The binder covered a broad surface of a heme-binding protein from Sporocytophaga, where loops and helices presented a tryptophan, several other aromatic side chains, exposed backbone and scattered charges. All structures and shifts in binding described here came from computation, and none was checked by experiment.

Target sequence: MELNHKQAKEILNAIIFELEKRGKYAVVAIADAHGELLAFEKMDNTKLPSIANAINKAYTAARTQKNTSEIGKALKDPVKGYDIAFYGDPKICGWGGGVPVIANGKVIGAAAVSGLSQEEDEDIAMIGVGHLTVK

Starting binder sequence: HVSPEEIQALRRELRRVYLEAFGIHEEKDRKLEATGEDWDKVEDSDEIDQRLLDVNRQLEAAARRLKAARAAQ

The two are predicted to dock like this:
Amino acid sequence: MELNHKQAKEILNAIIFELEKRGKYAVVAIADAHGELLAFEKMDNTKLPSIANAINKAYTAARTQKNTSEIGKALKDPVKGYDIAFYGDPKICGWGGGVPVIANGKVIGAAAVSGLSQEEDEDIAMIGVGHLTVK
Amino acid sequence: HVSPEEIQALRRELRRVYLEAFGIHEEKDRKLEATGEDWDKVEDSDEIDQRLLDVNRQLEAAARRLKAARAAQ
């Protein structure tokens, strides 16, 4: 099963609702299981680096099947870090805020937030993913 | 044909750029924390954003060099 556009909009809307509830601005990206963009929203008052960072976080979380913060920890490891970077994929990133969407133990896509602290970006992305309705 | 030493040098450079980018993200996190997570209150937010844009370009360039060198092995 792959994440479809309706499910991607559910996650996106949940993330936007949480951001609005907190009075915060961010960029949100939802990717399919291949890391390809399904949904995107740039709120007003967000910063330019957040556009690419959100897309790359979603790409990374989908392809690595891990939170981007976990990838960041692995990249910092002086031994294991070279294994991930060894492929030279320019879209792989290690800044927190990207999380996989999991249904029935399988990664079906990813969601990402960019524009806040890494911890808050990840927290909000996790909240949004948690609102997904899976049949 | 690229030597193992050249591959290692490119890996070290890519890692250096990743570590630089982590440092900028950690600086952003510290400054957001100091302002109660309000980016608009961070005095040098535009400078930090520009550094993020620049380091993202450097990261992309370093990753591409490594990928090209590996393909040439």

The starting design, which served as the first lead, was a 73-residue minibinder that met the target with two helices and the loop between them. Each variant was built from the current lead and compared with it.

The first variant had glutamate in place of Asp29, a first-helix residue that lay against target Ser117 and Gln118 and hydrogen-bonded to the latter's side chain and backbone. Adding this change was predicted to make binding much weaker. Glu29 kept the side-chain bond but lost the backbone bond, suggesting that the longer acid overreached.

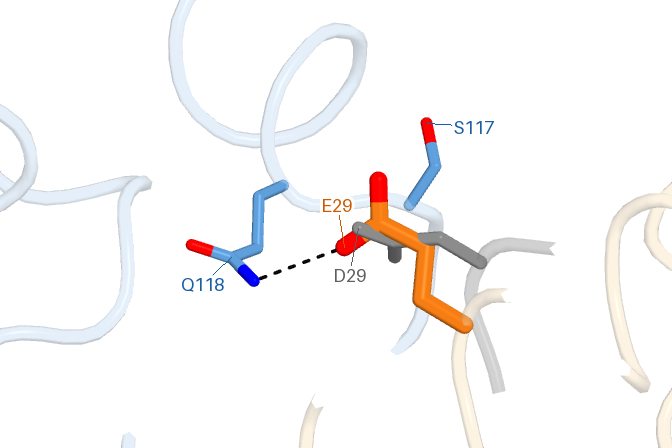
Glutamate (orange) in place of binder Asp29 (gray), with target Ser117 and Gln118 (blue). In every panel, a dashed line is a polar contact in that particular model; the text follows the consensus of the predictions, so the two can differ.

Lysine was tried in place of Ala21, which rested on target Trp95 from the first helix. With lysine, the binder's modelled hold on the target loosened greatly. The binder could not be placed reliably, perhaps because a long, charged side chain did not fit where a methyl group had met the ring.

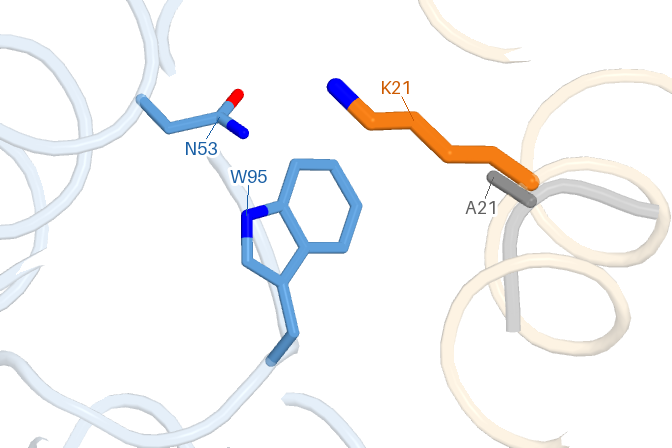
Lysine in place of binder Ala21, with target Asn53 and Trp95.

Another variant had tryptophan in place of Arg11, which touched target Tyr82 from early in the first helix. The prediction was that this left affinity higher, and the variant became the current lead. Trp11 lay against target Gly81, Tyr82 and Ala85, and its broad ring probably covered this largely nonpolar patch better than a flexible, charged chain.

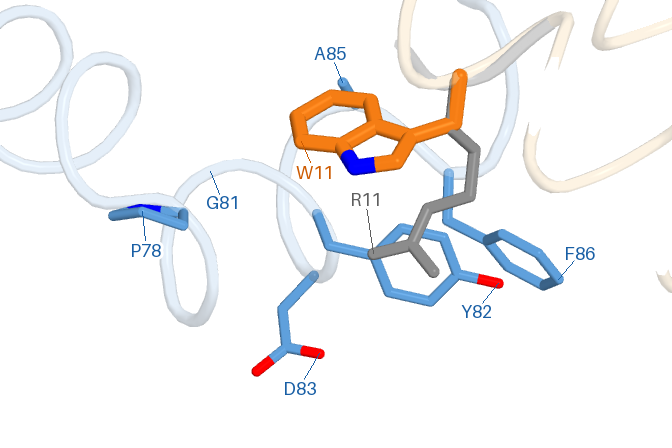
Tryptophan in place of binder Arg11, with target Gly81, Tyr82 and Ala85.

Arginine in place of Trp11, on that same patch, was paired with alanine in place of Lys28, a first-helix residue that grazed target Gly115 and Leu116. Together they were expected to make binding much weaker. Arg11 formed a salt bridge with target Asp83 but gave up Gly81 and Ala85, while Ala28 only brushed target Lys47. Losing the ring likely contributed, although the alanine's share was unknown.

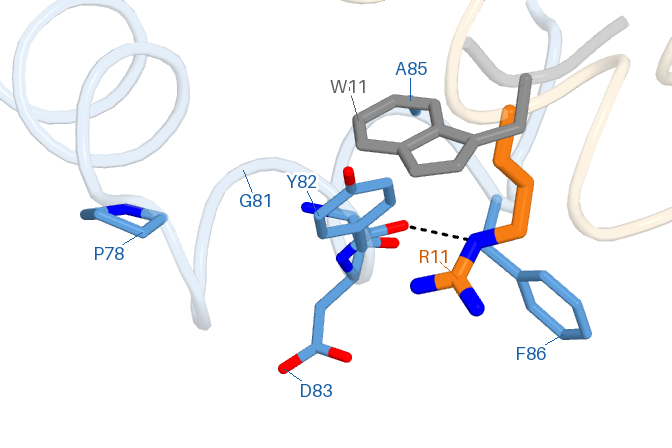
Arginine in place of binder Trp11, with target Gly81, Tyr82, Asp83 and Ala85.

In the second helix, valine was put in place of Ala63, which sat against target Gly88 and Pro90. With valine, the computed hold loosened sharply. Val63 also reached target Asp89, but binder Tyr18 lost its contacts with target Ile92 and Trp95. The branched side chain may have propped the binder away from the surface.

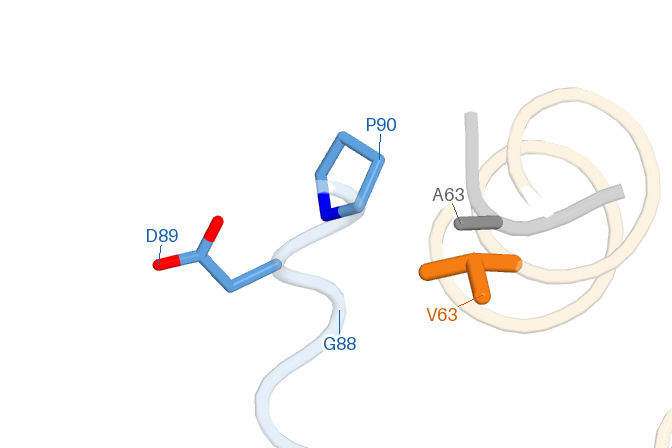
Valine in place of binder Ala63, with target Gly88, Asp89 and Pro90.

Phenylalanine was tried in place of Leu53, a second-helix residue touching target Leu48 and Pro49. This seemed to leave predicted affinity about where it was, and the change was not kept. Phe53 touched only Leu48, so the larger ring may simply have made up for the lost proline contact.

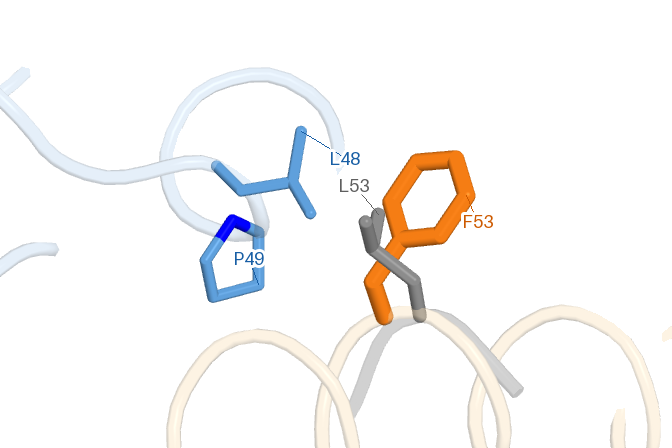
Phenylalanine in place of binder Leu53, with target Leu48 and Pro49.

The next variant had tryptophan in place of Phe22 and alanine in place of Arg70. Phe22, in the first helix, nestled among target Gly72, Leu75, Lys76, Gly94 and Trp95; Arg70, in the second, touched target Phe86 and Tyr87 and bonded to the Phe86 backbone. The pair was predicted to make binding much weaker. Trp22 lost Leu75 and Gly94, Ala70 kept only packing with Phe86, and the salt bridge from binder Glu26 to target Lys76 disappeared. Either an oversized ring or the missing arginine could have been responsible.

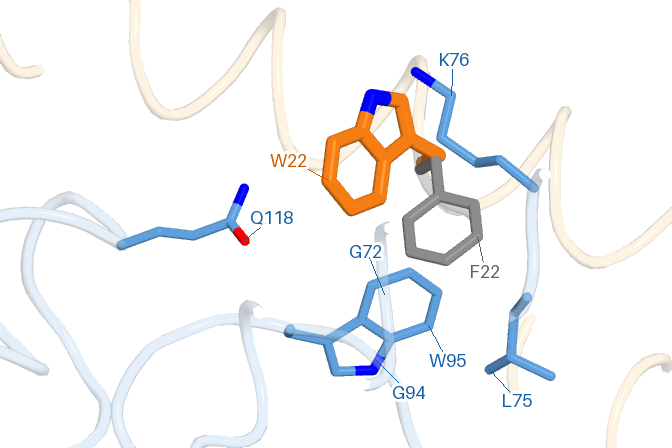
Tryptophan in place of binder Phe22, with target Gly72, Leu75, Lys76, Gly94 and Trp95.

Aspartate in place of the closely packed Phe22 was combined with alanine in place of Gln8, which skimmed target Tyr82 from the first helix. With both, the modelled hold loosened greatly. Asp22 formed a salt bridge with target Lys76 but retained none of the ring's packing, and Ala8 made no lasting contact. Lost hydrophobic burial was the likelier cause, though the changes were not separated.

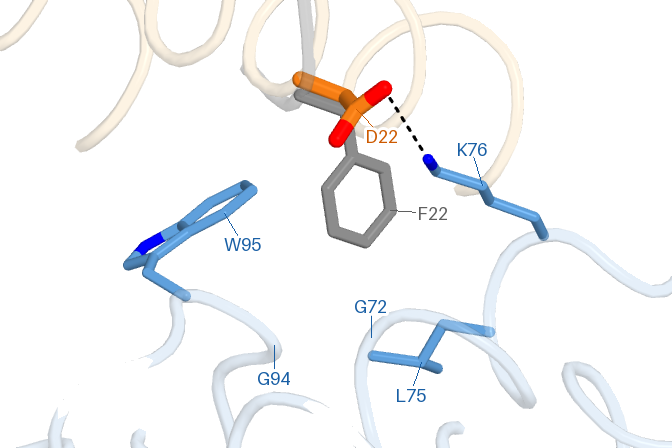
Aspartate in place of binder Phe22, with target Leu75, Lys76 and Trp95.

Glutamine in place of Leu32, which met target Leu116 and Ser117 from the first helix, came with phenylalanine in place of Leu66, which met target Phe86 from the second. These appeared to leave computed affinity lower. Gln32 bonded to the backbone of target Gly115 and Ser117, and Phe66 added target Tyr82 and Ala85, but binder Glu37 lost its hydrogen bond to Ser117. These mixed contacts did not clearly explain the result.

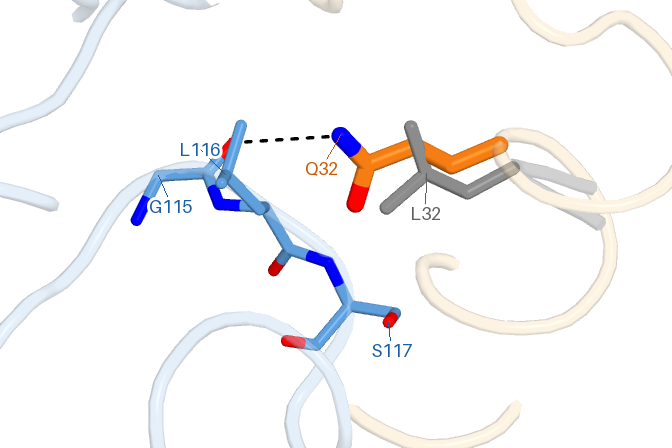
Glutamine in place of binder Leu32, with target Gly115, Leu116 and Ser117.

Glutamate in place of Trp39, a loop residue lying on target Lys47, was paired with tyrosine in place of Ala63, beside target Gly88 and Pro90. Adding both was expected to weaken binding greatly. Glu39 still touched Lys47 and Tyr63 bonded to the Gly88 backbone, but binder Lys67 and Arg70 lost contacts nearby. As with valine, crowding at position 63 was plausible, although removing the tryptophan may also have mattered.

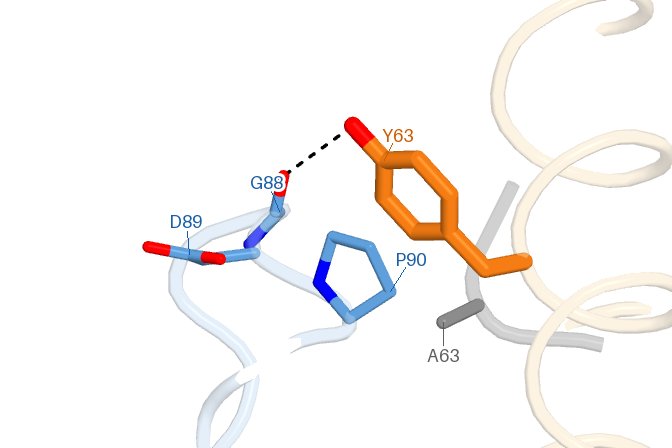
Tyrosine in place of binder Ala63, with target Gly88, Asp89 and Pro90.

Arginine in place of Trp11, which covered target Gly81, Tyr82 and Ala85, was next combined with glutamate in place of Lys28, near target Gly115 and Leu116. With these changes, the predicted hold loosened. Arg11 and Glu28 formed salt bridges with target Asp83 and Lys47, respectively, which apparently did not repay the loss of the tryptophan's packing.

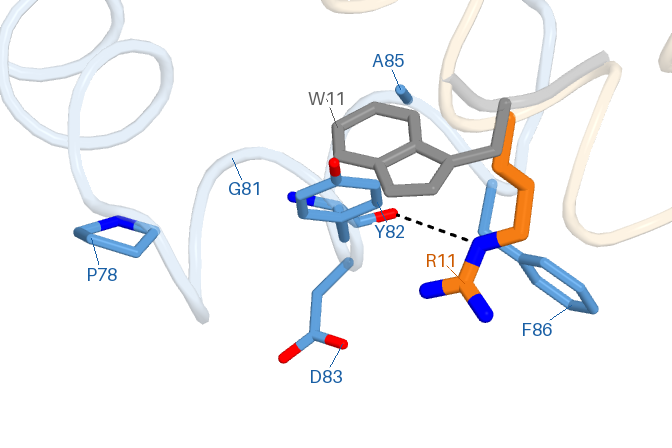
Arginine in place of binder Trp11, with target Tyr82, Asp83 and Ala85.

Lysine was put in place of Arg15, a first-helix residue that bonded to the backbone of target Lys76 and leaned on Pro78. This seemed to leave modelled affinity far lower. Lys15 only grazed target Tyr82. Because the charge was unchanged, the site probably depended on arginine's reach and multiple hydrogen-bond donors.

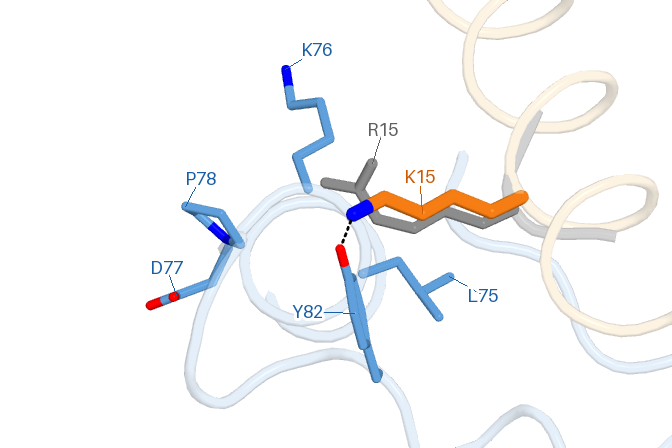
Lysine in place of binder Arg15, with target Lys76, Pro78 and Tyr82.

Isoleucine was tried in place of Tyr18, which lay against target Leu75 and Trp95 from the first helix and bonded to the Ile92 backbone. The change was predicted to make binding weaker. Ile18 made only glancing contact with target Leu75, Ala85 and Trp95, presumably being too short to fill the space, and it had no hydroxyl to bond with.

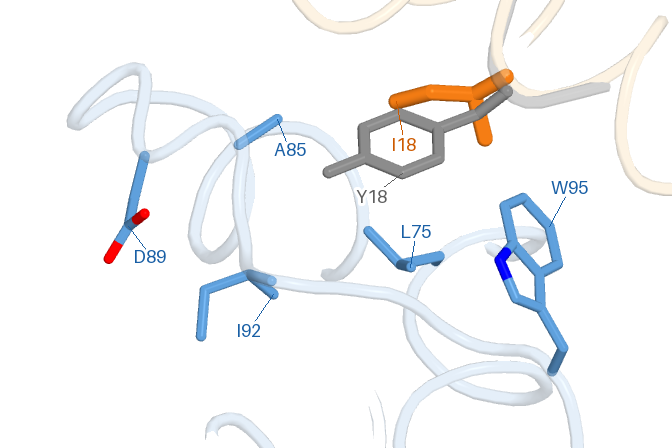
Isoleucine in place of binder Tyr18, with target Leu75, Ile92 and Trp95.

Two second-helix changes came together: glutamate in place of Asp49, which touched target Lys47 and Pro49, and lysine in place of Glu60, which touched target Pro90. With both, the computed hold tightened, and this variant, still carrying Trp11, became the current lead. Both residues kept those contacts, Glu49 added a hydrogen bond to the backbone of target Leu48, and binder Lys28 gained one to that of target Leu116. Glutamate's reach may have helped, as may a positive charge near target Asp89, but neither change was tested alone.

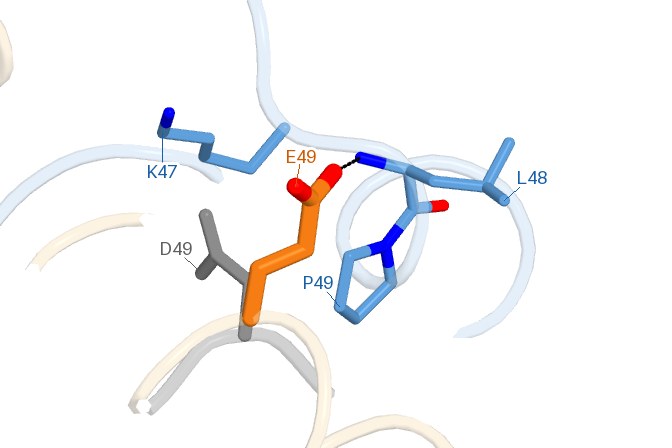
Glutamate in place of binder Asp49, with target Lys47, Leu48 and Pro49.

Glutamate in place of Arg15, then bonded to the backbone of target Leu75 and Lys76, was paired with lysine in place of Leu32, which rested on target Leu116. Adding them was expected to make binding much weaker. No dependable arrangement of the complex emerged. Glutamate could not donate hydrogen bonds as arginine had, and lysine brought charge to a nonpolar contact, so either might have been disruptive.

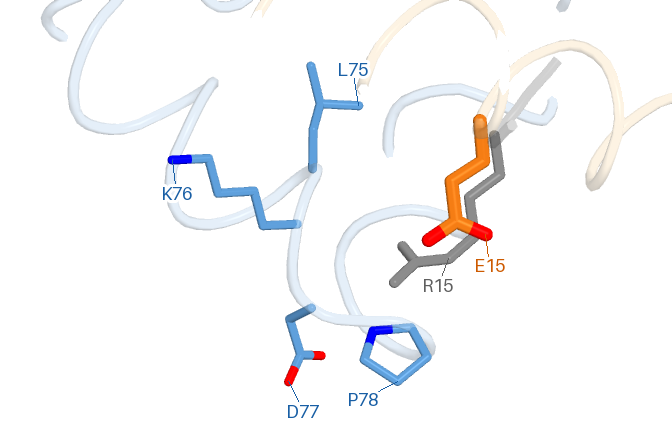
Glutamate in place of binder Arg15, overlaid on the earlier design's pose, with target Leu75, Lys76, Asp77 and Pro78.

In the binder's loop, alanine was put in place of Gly36 and proline in place of Glu37. Gly36 brushed target Lys24, while Glu37 touched target Lys24, Leu116 and Glu120 and hydrogen-bonded to Ser117. With both changes, the modelled hold loosened sharply. The binder's position became uncertain, possibly because the loop had stiffened or lost its bonds to Ser117.

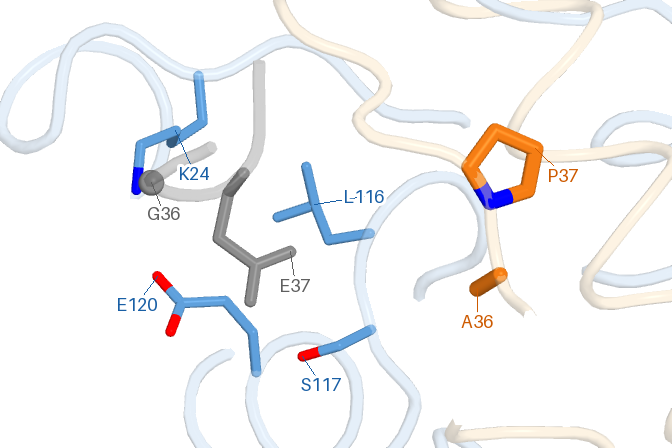
Alanine and proline in place of binder Gly36 and Glu37, overlaid on the earlier design's pose, with target Lys24, Leu116, Ser117 and Glu120.

Phenylalanine in place of Tyr18 came with threonine in place of Glu49; the old residues bonded to the backbone of target Ile92 and Leu48, respectively. The pair appeared to leave predicted affinity lower. Phe18 still lay against target Leu75 and Trp95, but Thr49 touched only target Pro49, and binder Ser45 and Asp46 lost their links to target Lys47. Both backbone bonds were gone, and either loss could have contributed.

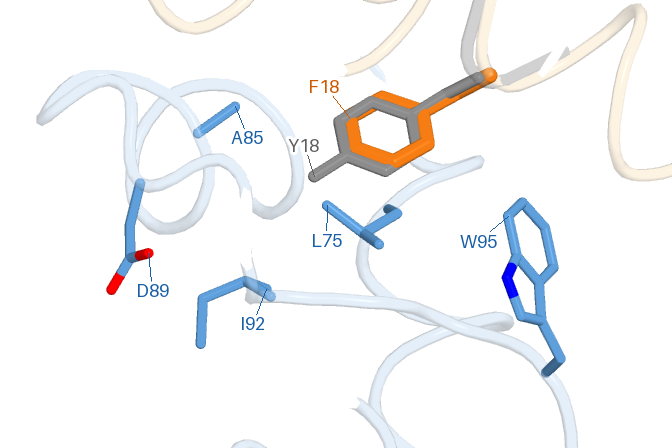
Phenylalanine in place of binder Tyr18, with target Leu75, Ile92 and Trp95.

Phenylalanine was also tried in place of Leu32, which touched target Leu116. This change was predicted to make binding much weaker. Phe32 reached target Ser117 as well, but binder Glu33 lost its contact with that serine, and binder Glu37 lost target Lys24 and Leu116. The ring probably displaced its neighbours.

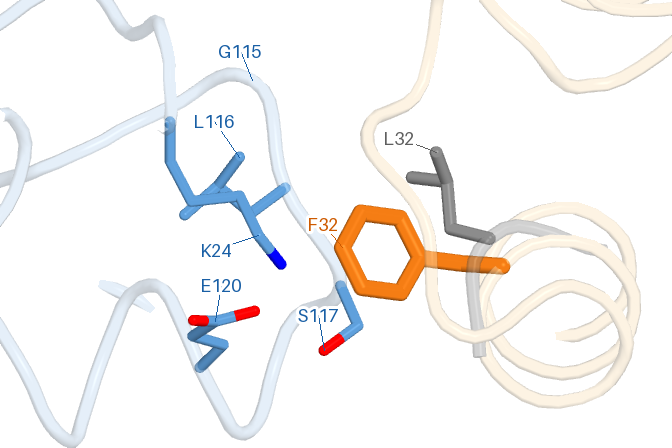
Phenylalanine in place of binder Leu32, with target Lys24, Leu116 and Ser117.

The best design overall carried tryptophan in place of Arg11, glutamate in place of Asp49 and lysine in place of Glu60. It was predicted to bind far better than the starting design, and its interface was modelled with confidence.

Final binder sequence: HVSPEEIQALWRELRRVYLEAFGIHEEKDRKLEATGEDWDKVEDSDEIEQRLLDVNRQLKAAARRLKAARAAQ

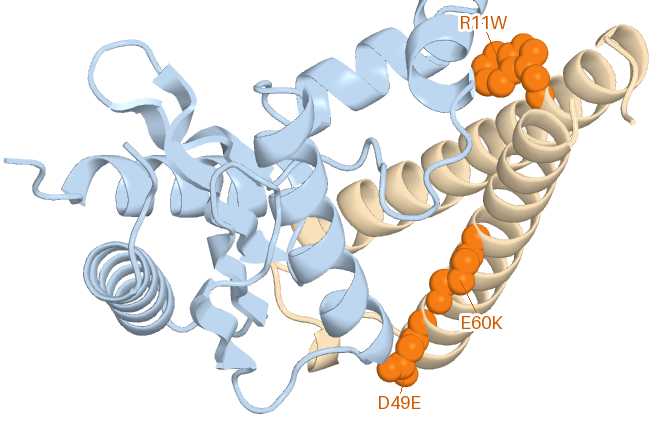
The final complex, with the target in pale blue, the binder in pale orange and the side chains that differ from the start as orange spheres.

Taken together, the predictions favored a binder that surrounded target Leu75 and Trp95 with tyrosine at position 18, a small alanine at 21 and phenylalanine at 22, and that laid tryptophan at 11 across the patch around target Tyr82. They also favored side chains able to reach the target's backbone: arginine at 15, the tyrosine at 18 and aspartate at 29. Glutamate at 49 and lysine at 60 were supported only as a pair, as was keeping glycine and glutamate at loop positions 36 and 37. Leucine at 32 and alanine at 63 suited their close contacts with the target's loops. The predictions argued against extra bulk at 21, 32 or 63, against trading aromatic packing for salt bridges, and against even charge-preserving swaps at 15 and 29, where length and shape appeared to matter.